# Editing a nanobody against a Beggiatoa phosphatase

The target was a serine/threonine protein phosphatase from Beggiatoa alba, or possibly one domain of it.

Target sequence: MYYAIATDSSNIENQDRACVIQRNAETLIIGLADGAGGCSGGAQAAQFVIDAVQQITNEHPSIFLQRLDQQIAQDKTAGETTAIVLQIHKNQLIGASVGDSATWLINGNEVYDLTQQQQRKPLLGSGNATLTAFNHQLTTGFLLIASDGLVKYLSVDTIVKQPIPL

The binder was a 120-residue nanobody, numbered here sequentially along its chain.

Starting sequence: QVQLVESGGGLVQAGGSLRLSCAASGSPVSLYSMGWYRQAPGKQREVVATSSISGSTNYADSVKGRFTISRDNDKNTVDLQMNNLKPEDTADYYCRAKTTTRLGIEFFYWGQGTQVTVSS

Backbone model:
């Protein structure tokens, strides 16, 4: 089974941040944050997410992001960001998200949007973000994680493909 | 993708020395920014030393002058020489490889760690 991450690296003020963390032989963590535009600290908020994901423990990503929302909100210089955090342990995916970035599982002719129930706003850093938790048992297929909605990235300008160690 | 295995940890008396080694497989260390990190019980993992792809090194203030990071591209290893060890250096030590794609996506690969205990 494989995954790919698609971000918008062509922005003048690149506010997308993504990381992949091979924590150990059985645990993979994926973070994607797309900073909110404007004159605020959107890129700073996105970077705060990616730095914090490196310290995530055994807690569910939704609990992690709820706590992080409050931490970013207390920093008056930081802005807001979308967020997706996935933790894959063996074949079990757990995750949480807010915003308009997406996680799709593609298996043959079936497409399953793991982020379908997510809320676009309030974003992470608002202090009132509505995180949506999800889980899935991985079997076969392809996992796609993309900022700004997947239709834009189906033209494949910014896709990175990597194997998931199972 | 790179796999990392740390070795060389153990029990050492204060003022002593240890050399940690990070053996990499599956990919050359020359393709990565390499680093040594440590985590004491109940604390967050912190940077100890880094070596960039270009060979620039950086050290935490608490270890400057005592610790030295080095690469051996022929053996595919990254070592941490630790001298004048102190009880506060007691921690699990982890090797990390980092690479960034041309699209700005950061990839992090961790070893499983090696324990260092410095007795007084």
């Amino acid at each position: 089974m494989y995954y790919a991450i698609a971000t918008d690296s062509s922005n003048i003020e690149n506010q997308d941040r993504a990381c992949v963390i091979q924590r150990n032989a059985e645990t993979l963590i994926i973070g994607l944050a797309d900073g909110a535009g404007g004159c605020s600290g959107g890129a700073q908020a996105a970077q705060f997410v990616i730095d914090a994901v490196q310290q995530i423990t055994n807690e569910h990503p939704s609990i992690f992001l709820q706590r992080l929302d409050q931490q970013i909100a207390q920093d008056k210089t930081a802005g807001e960001t979308t967020a997706i955090v996935l933790q894959i342990h063996k074949n079990q995916l757990i995750g949480a998200s807010v915003g308009d970035s997406a996680t799709w599982l593609i298996n043959g002719n079936e497409v399953y949007d793991l982020t379908q129930q997510q809320q676009r706003k309030p974003l992470l850093g608002s202090g009132n973000a509505t995180l949506t938790a999800f889980n899935h048992q991985l079997t076969t297929g392809f996992l796609l994680i993309a900022s700004d909605g997947l239709v834009k990235y189906l033209s494949v300008d910014t896709i990175v493909k990597q194997p998931i160690p199972l | 993708q790179v796999q990392l295995v740390e070795s060389g940890g153990g029990l050492v008396q204060a003022g002593g020395s240890l050399r940690l080694s990070c053996a990499a497989s599956g990919s050359p260390v020359s393709l990565y920014s390499m680093g040594w990190y440590r985590q004491a019980p109940g604390k967050q993992r912190e940077v100890v030393a880094t070596s960039s792809i270009s060979g620039s090194t950086n050290y935490a203030d608490s270890v400057k002058g005592r610790f030295t990071i080095s690469r051996d591209n022929d053996k595919n290893t990254v070592d941490l020489q630790m001298n004048n060890l102190k009880p506060e250096d007691t921690a699990d030590y982890y090797c990390r490889a980092k690479t960034t794609t041309r699209l700005g996506i950061e990839f992090f690969y961790w070893g499983q760690g090696t324990q260092v205990t410095v007795s007084s």

The site centered on the target's A18–R23 strand, flanked by I5 and the helix residue Q54. The nanobody's CDR3 lay alongside, with E106, F108 and framework W110 hydrogen-bonding to that strand, backbone to backbone.

All structures and outcomes here came from a prediction model, and real binding may differ. Each round applied swaps to the best design so far, called the template.

## Round 1: I105M/F108Y

The binder's I105 rested against target I5, A18 and V160, and its F108 against C19, I21 and Q54. Swapping both was predicted to weaken binding sharply. The variant could not be placed reliably, so contacts offered no explanation.

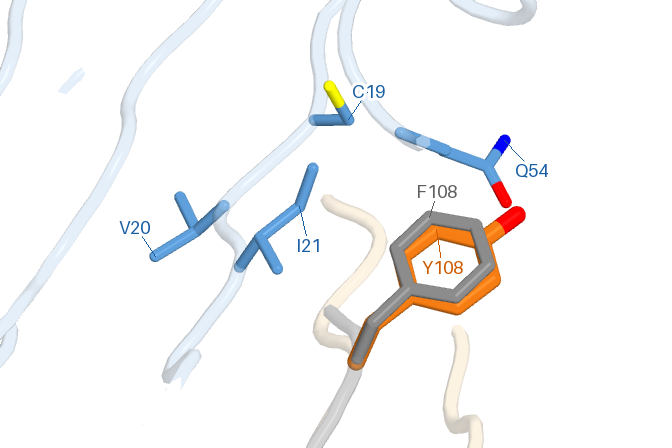
F108Y overlaid on the template's pose near target C19, I21 and Q54, with the old side chain gray, the new one orange and target residues blue. Here and below, any dashes link polar atoms that lie close in one sampled model; the text follows the consensus of the predictions, so the two can differ.

## Round 2: I105Q/E106G

I105 was swapped with E106, whose backbone paired with target A18 and V20. The variant badly underperformed in silico and had no trustworthy pose. Glutamine may have been too polar for the greasy patch, or glycine too flexible for strand pairing.

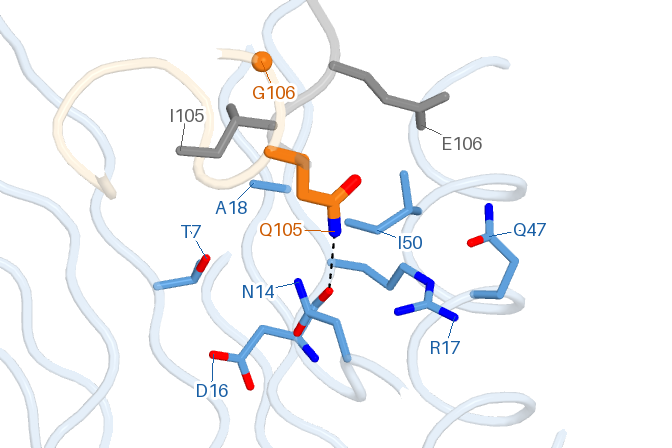
I105Q/E106G near target R17, A18 and Q47.

## Round 3: I105L/F108A

These swaps revisited the side chains touching target I5 and I21, respectively. They were predicted to destabilize the complex severely, leaving its geometry uncertain. Leucine branches differently from isoleucine, and alanine lacks the ring, so either could have spoiled the fit.

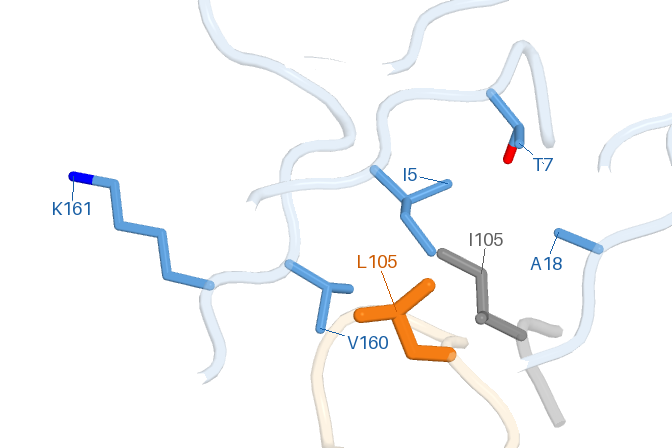
I105L overlaid on the template's pose beside target I5, A18 and V160.

## Round 4: T101K/L103R

Earlier in CDR3, T101 touched target V160 and L103 touched T158. Predicted binding weakened greatly. No dependable pose emerged, leaving it unclear whether the added positive charge was responsible.

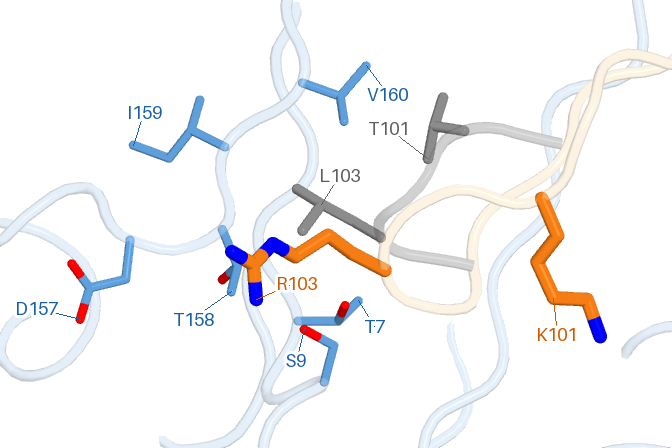
T101K/L103R overlaid on the template's pose near target T158 and V160.

## Round 5: T101D/F107L

T101 and F107 both contacted target V160, with F107 also reaching V20 and Q162. The pair was predicted to stabilize the complex and became the template.

D101 made no lasting contact, and L107 kept only V20. However, I105 gained target C19, and E106 hydrogen-bonded to Q47 while approaching the like-charged D51. The loop may have settled closer to the strand.

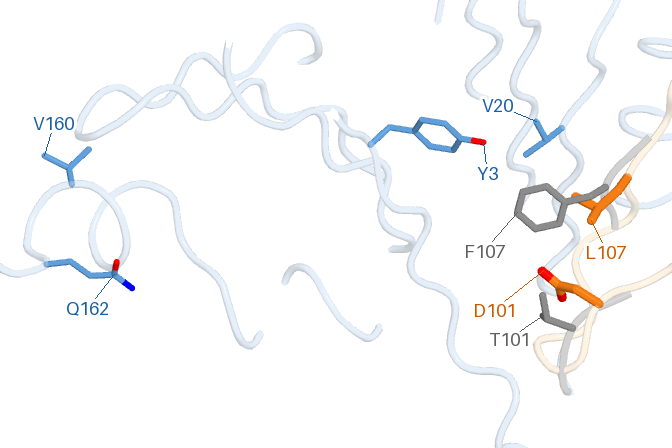
T101D/F107L near target V20, V160 and Q162.

## Round 6: R96Y/I105V/F108L

R96 grazed target Q54, I105 now touched I5, A18 and C19, and F108 still met C19, I21 and Q54. This trio fell far below the template in silico. Without a credible pose, the loss could not be traced to one swap.

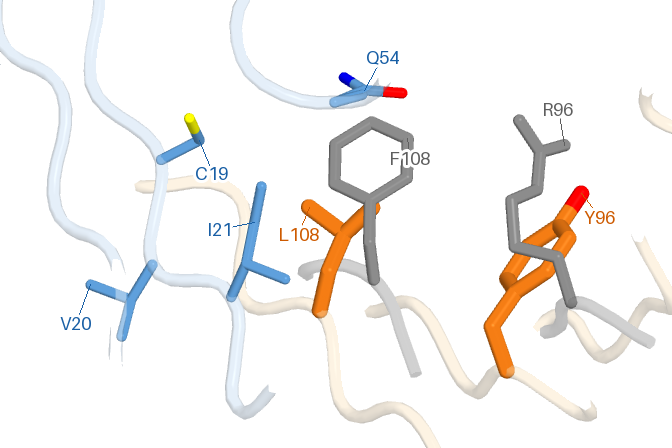
R96Y/F108L near target C19, I21 and Q54.

## Round 7: L103Y/E106V/F108I

L103 brushed target T7 and S9, E106 lay by C19, Q47 and D51, and F108 leaned on C19, I21 and Q54. The variant outperformed the template in silico and replaced it.

Y103 found no consistent partner. V106 lost Q47 but kept C19, I108 kept I21 and Q54, and both retained their backbone bonds. Removing the charge near D51 may have helped, as may the strand preference of valine and isoleucine, which branch at the beta carbon.

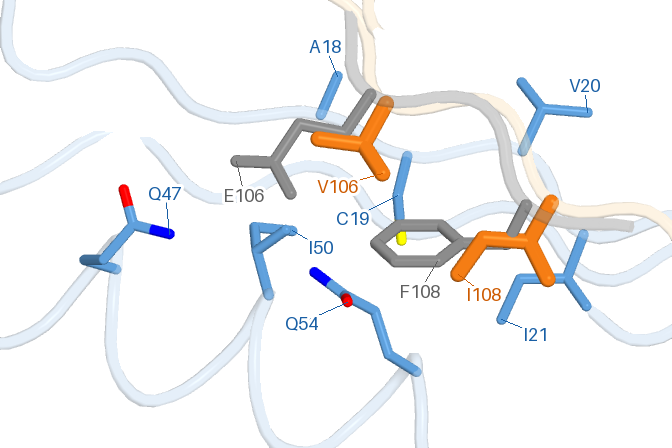
E106V/F108I near target C19, I21, Q47 and Q54.

## Round 8: L107T/I108V

L107 sat against target V20, and I108 against I21 and Q54. The swaps were predicted to weaken binding. V108 kept its partners, but T107 only skimmed V20, suggesting that the smaller side chains buried too little nonpolar surface.

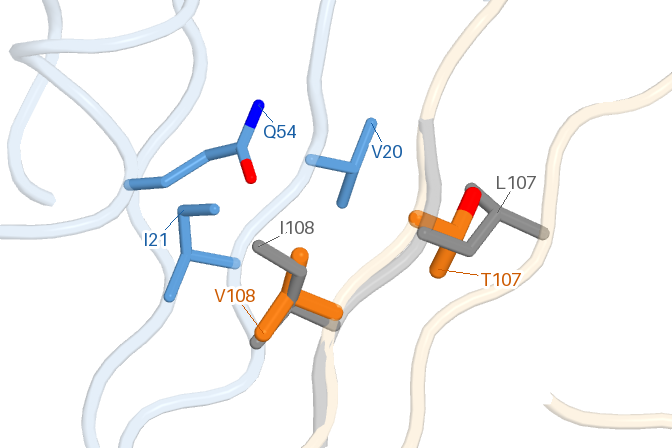
L107T/I108V beside target V20, I21 and Q54.

## Round 9: I105T/L107K

I105 covered target I5, A18 and C19, next to L107 on V20. A large destabilization was predicted, with no convincing placement. Polar side chains probably suited this hydrophobic surface poorly.

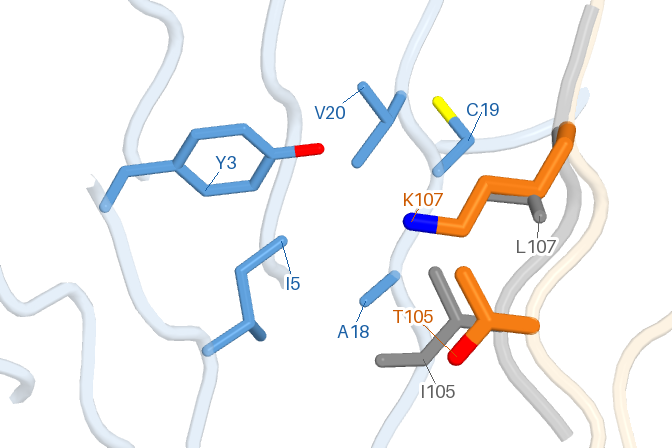
I105T/L107K overlaid on the template's pose near target I5, A18 and V20.

## Round 10: Y103A/I108L

Y103 had no regular partner, whereas I108 met target I21 and Q54. This design underperformed in silico. A103 brushed T7 and S9, and L108 preserved isoleucine's contacts, so the contacts did not explain the decline.

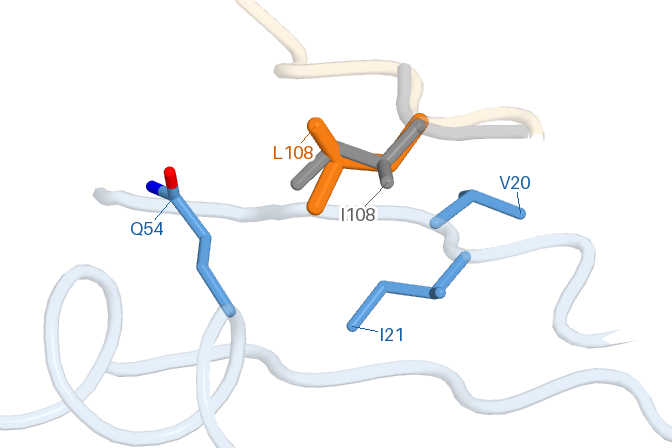
I108L beside target V20, I21 and Q54.

## Round 11: S33A/L107Y

S33, in CDR1, had no persistent target contact, while L107 touched V20. Together the swaps were predicted to strengthen binding, and both joined the template. A33 likewise made no contact, and Y107 still met V20. The ring may have covered it better, though an indirect effect of A33 remained possible.

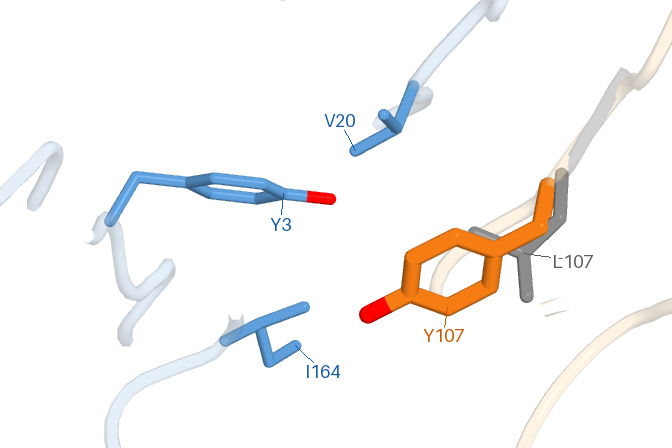
L107Y near target Y3, V20 and I164.

## Round 12: G104A/Y107H/Y109N

G104 grazed target A18, Y107 lay on V20, and Y109 on Q22. The combination was predicted to destabilize the complex greatly and yielded no reliable arrangement. Smaller, more polar replacements may have lost packing, or the loop may have needed glycine's flexibility.

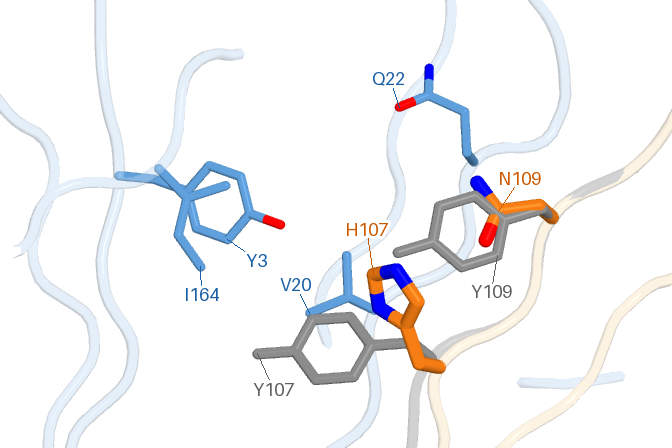
Y107H/Y109N overlaid on the template's pose near target V20 and Q22.

## Round 13: K98Q/Y103K/G104N

K98, Y103 and G104 only lightly touched target Q54, T7 and A18, respectively. In silico, the variant underperformed by a wide margin. Its pose was unresolved, and those faint contacts explained little, though the loop's shape may have suffered.

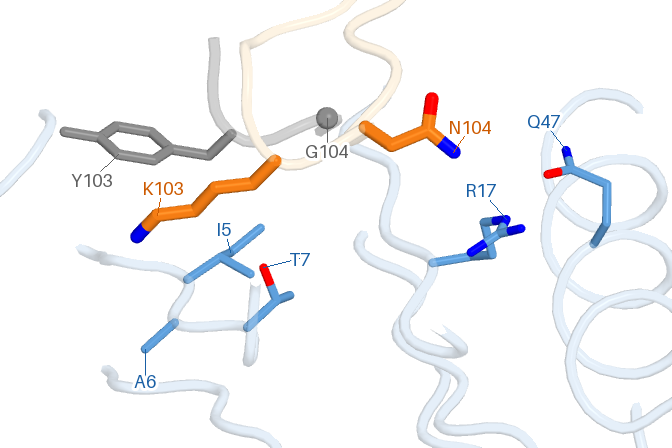
Y103K/G104N overlaid on the template's pose near target T7 and R17.

## Round 14: K98V/I108P

K98 skimmed target Q54, while I108's backbone bonded to V20 and Q22. Much weaker binding was predicted, without a settled pose. Proline has no backbone NH to donate, so it likely interrupted the strand pairing.

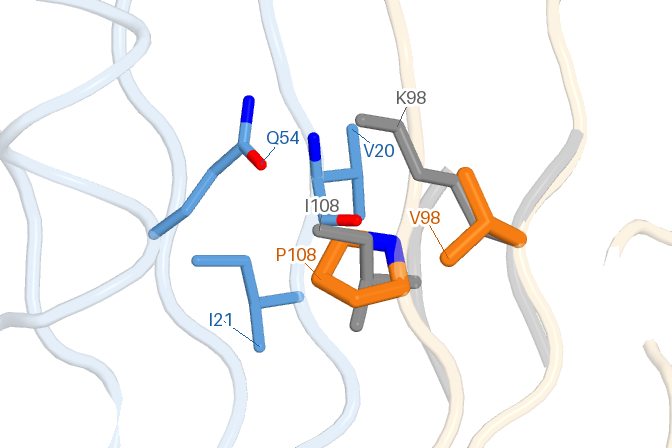
K98V/I108P overlaid on the template's pose near target V20, I21 and Q54.

## Round 15: I108Q/Y109G

I108 contacted target I21 and Q54, and Y109 contacted Q22. These swaps were predicted to weaken binding drastically. Q108 kept its backbone bonds and I21 but lost Q54, G109 hardly reached Q22, and Y103 gained S9. Backbone pairing apparently could not make up for thinner side-chain packing.

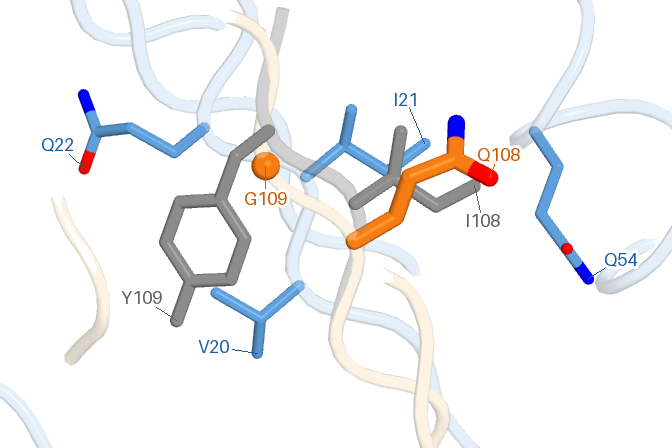
I108Q/Y109G beside target I21, Q22 and Q54.

## Round 16: I105V/Y109R

I105 nestled against target I5 and A18, and Y109 against Q22. The template outperformed this variant in silico. Both new residues kept the same partners, so any loss of fit, perhaps from the shorter valine or the missing ring, was not evident in the contacts.

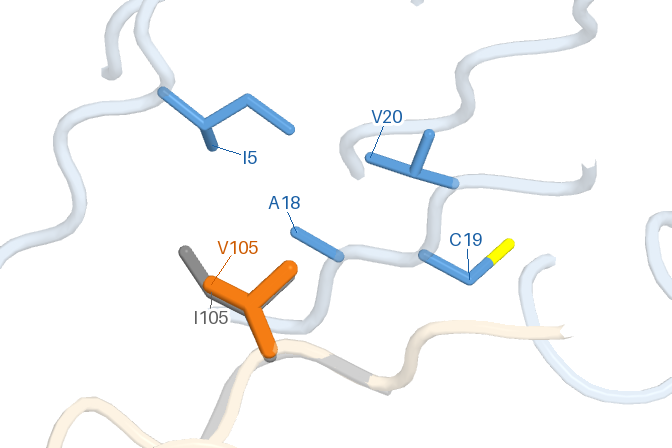
I105V beside target I5, A18 and C19.

## Round 17: Y107K/I108P

Y107 covered target V20, and I108 paired with the backbone of V20 and Q22. The predicted complex was strongly destabilized and could not be modelled dependably. Charge on a nonpolar patch and proline within a strand were both plausible causes.

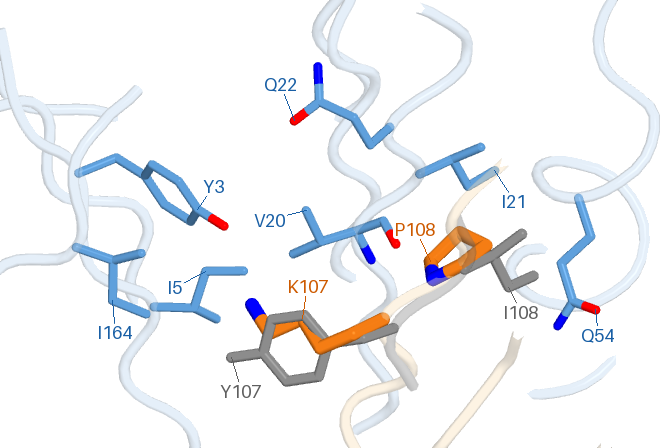
Y107K/I108P overlaid on the template's pose near target V20, I21 and Q22.

## What this target wants

The best design came from round 11 and carried S33A/T101D/L103Y/E106V/F107Y/F108I relative to the start. It far outperformed that starting design in silico, with a confidently predicted interface.

Final sequence: QVQLVESGGGLVQAGGSLRLSCAASGSPVSLYAMGWYRQAPGKQREVVATSSISGSTNYADSVKGRFTISRDNDKNTVDLQMNNLKPEDTADYYCRAKTTDRYGIVYIYWGQGTQVTVSS

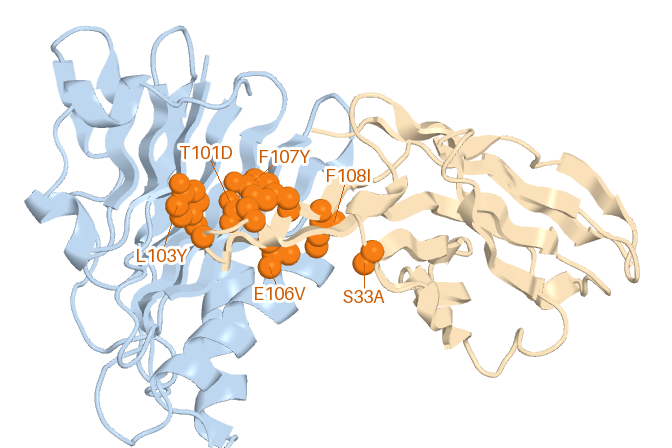
The whole final complex, with the target pale blue, the binder pale orange and side chains that differ from the start as orange spheres.

The predictions favored a binder strand spanning positions 105–110, with the backbones of 106, 108 and 110 pairing with target A18, V20 and Q22. Swaps always came in groups, so individual preferences remain inferences.

Binder position 105 appeared to want isoleucine against target I5 and A18, since every variant replacing it fared worse. Uncharged valine suited 106 beside C19, and a large side chain with nonpolar surface, such as tyrosine, suited 107 over V20. Isoleucine looked best at 108 against I21 and Q54, and tyrosine at 109 against Q22. W110, never varied, also rested against R23.

The predictions argued against proline or glycine within this strand, against small or strongly polar replacements at 105 and 107–109, and, more tentatively, against replacing G104 or placing negative charge near target D51.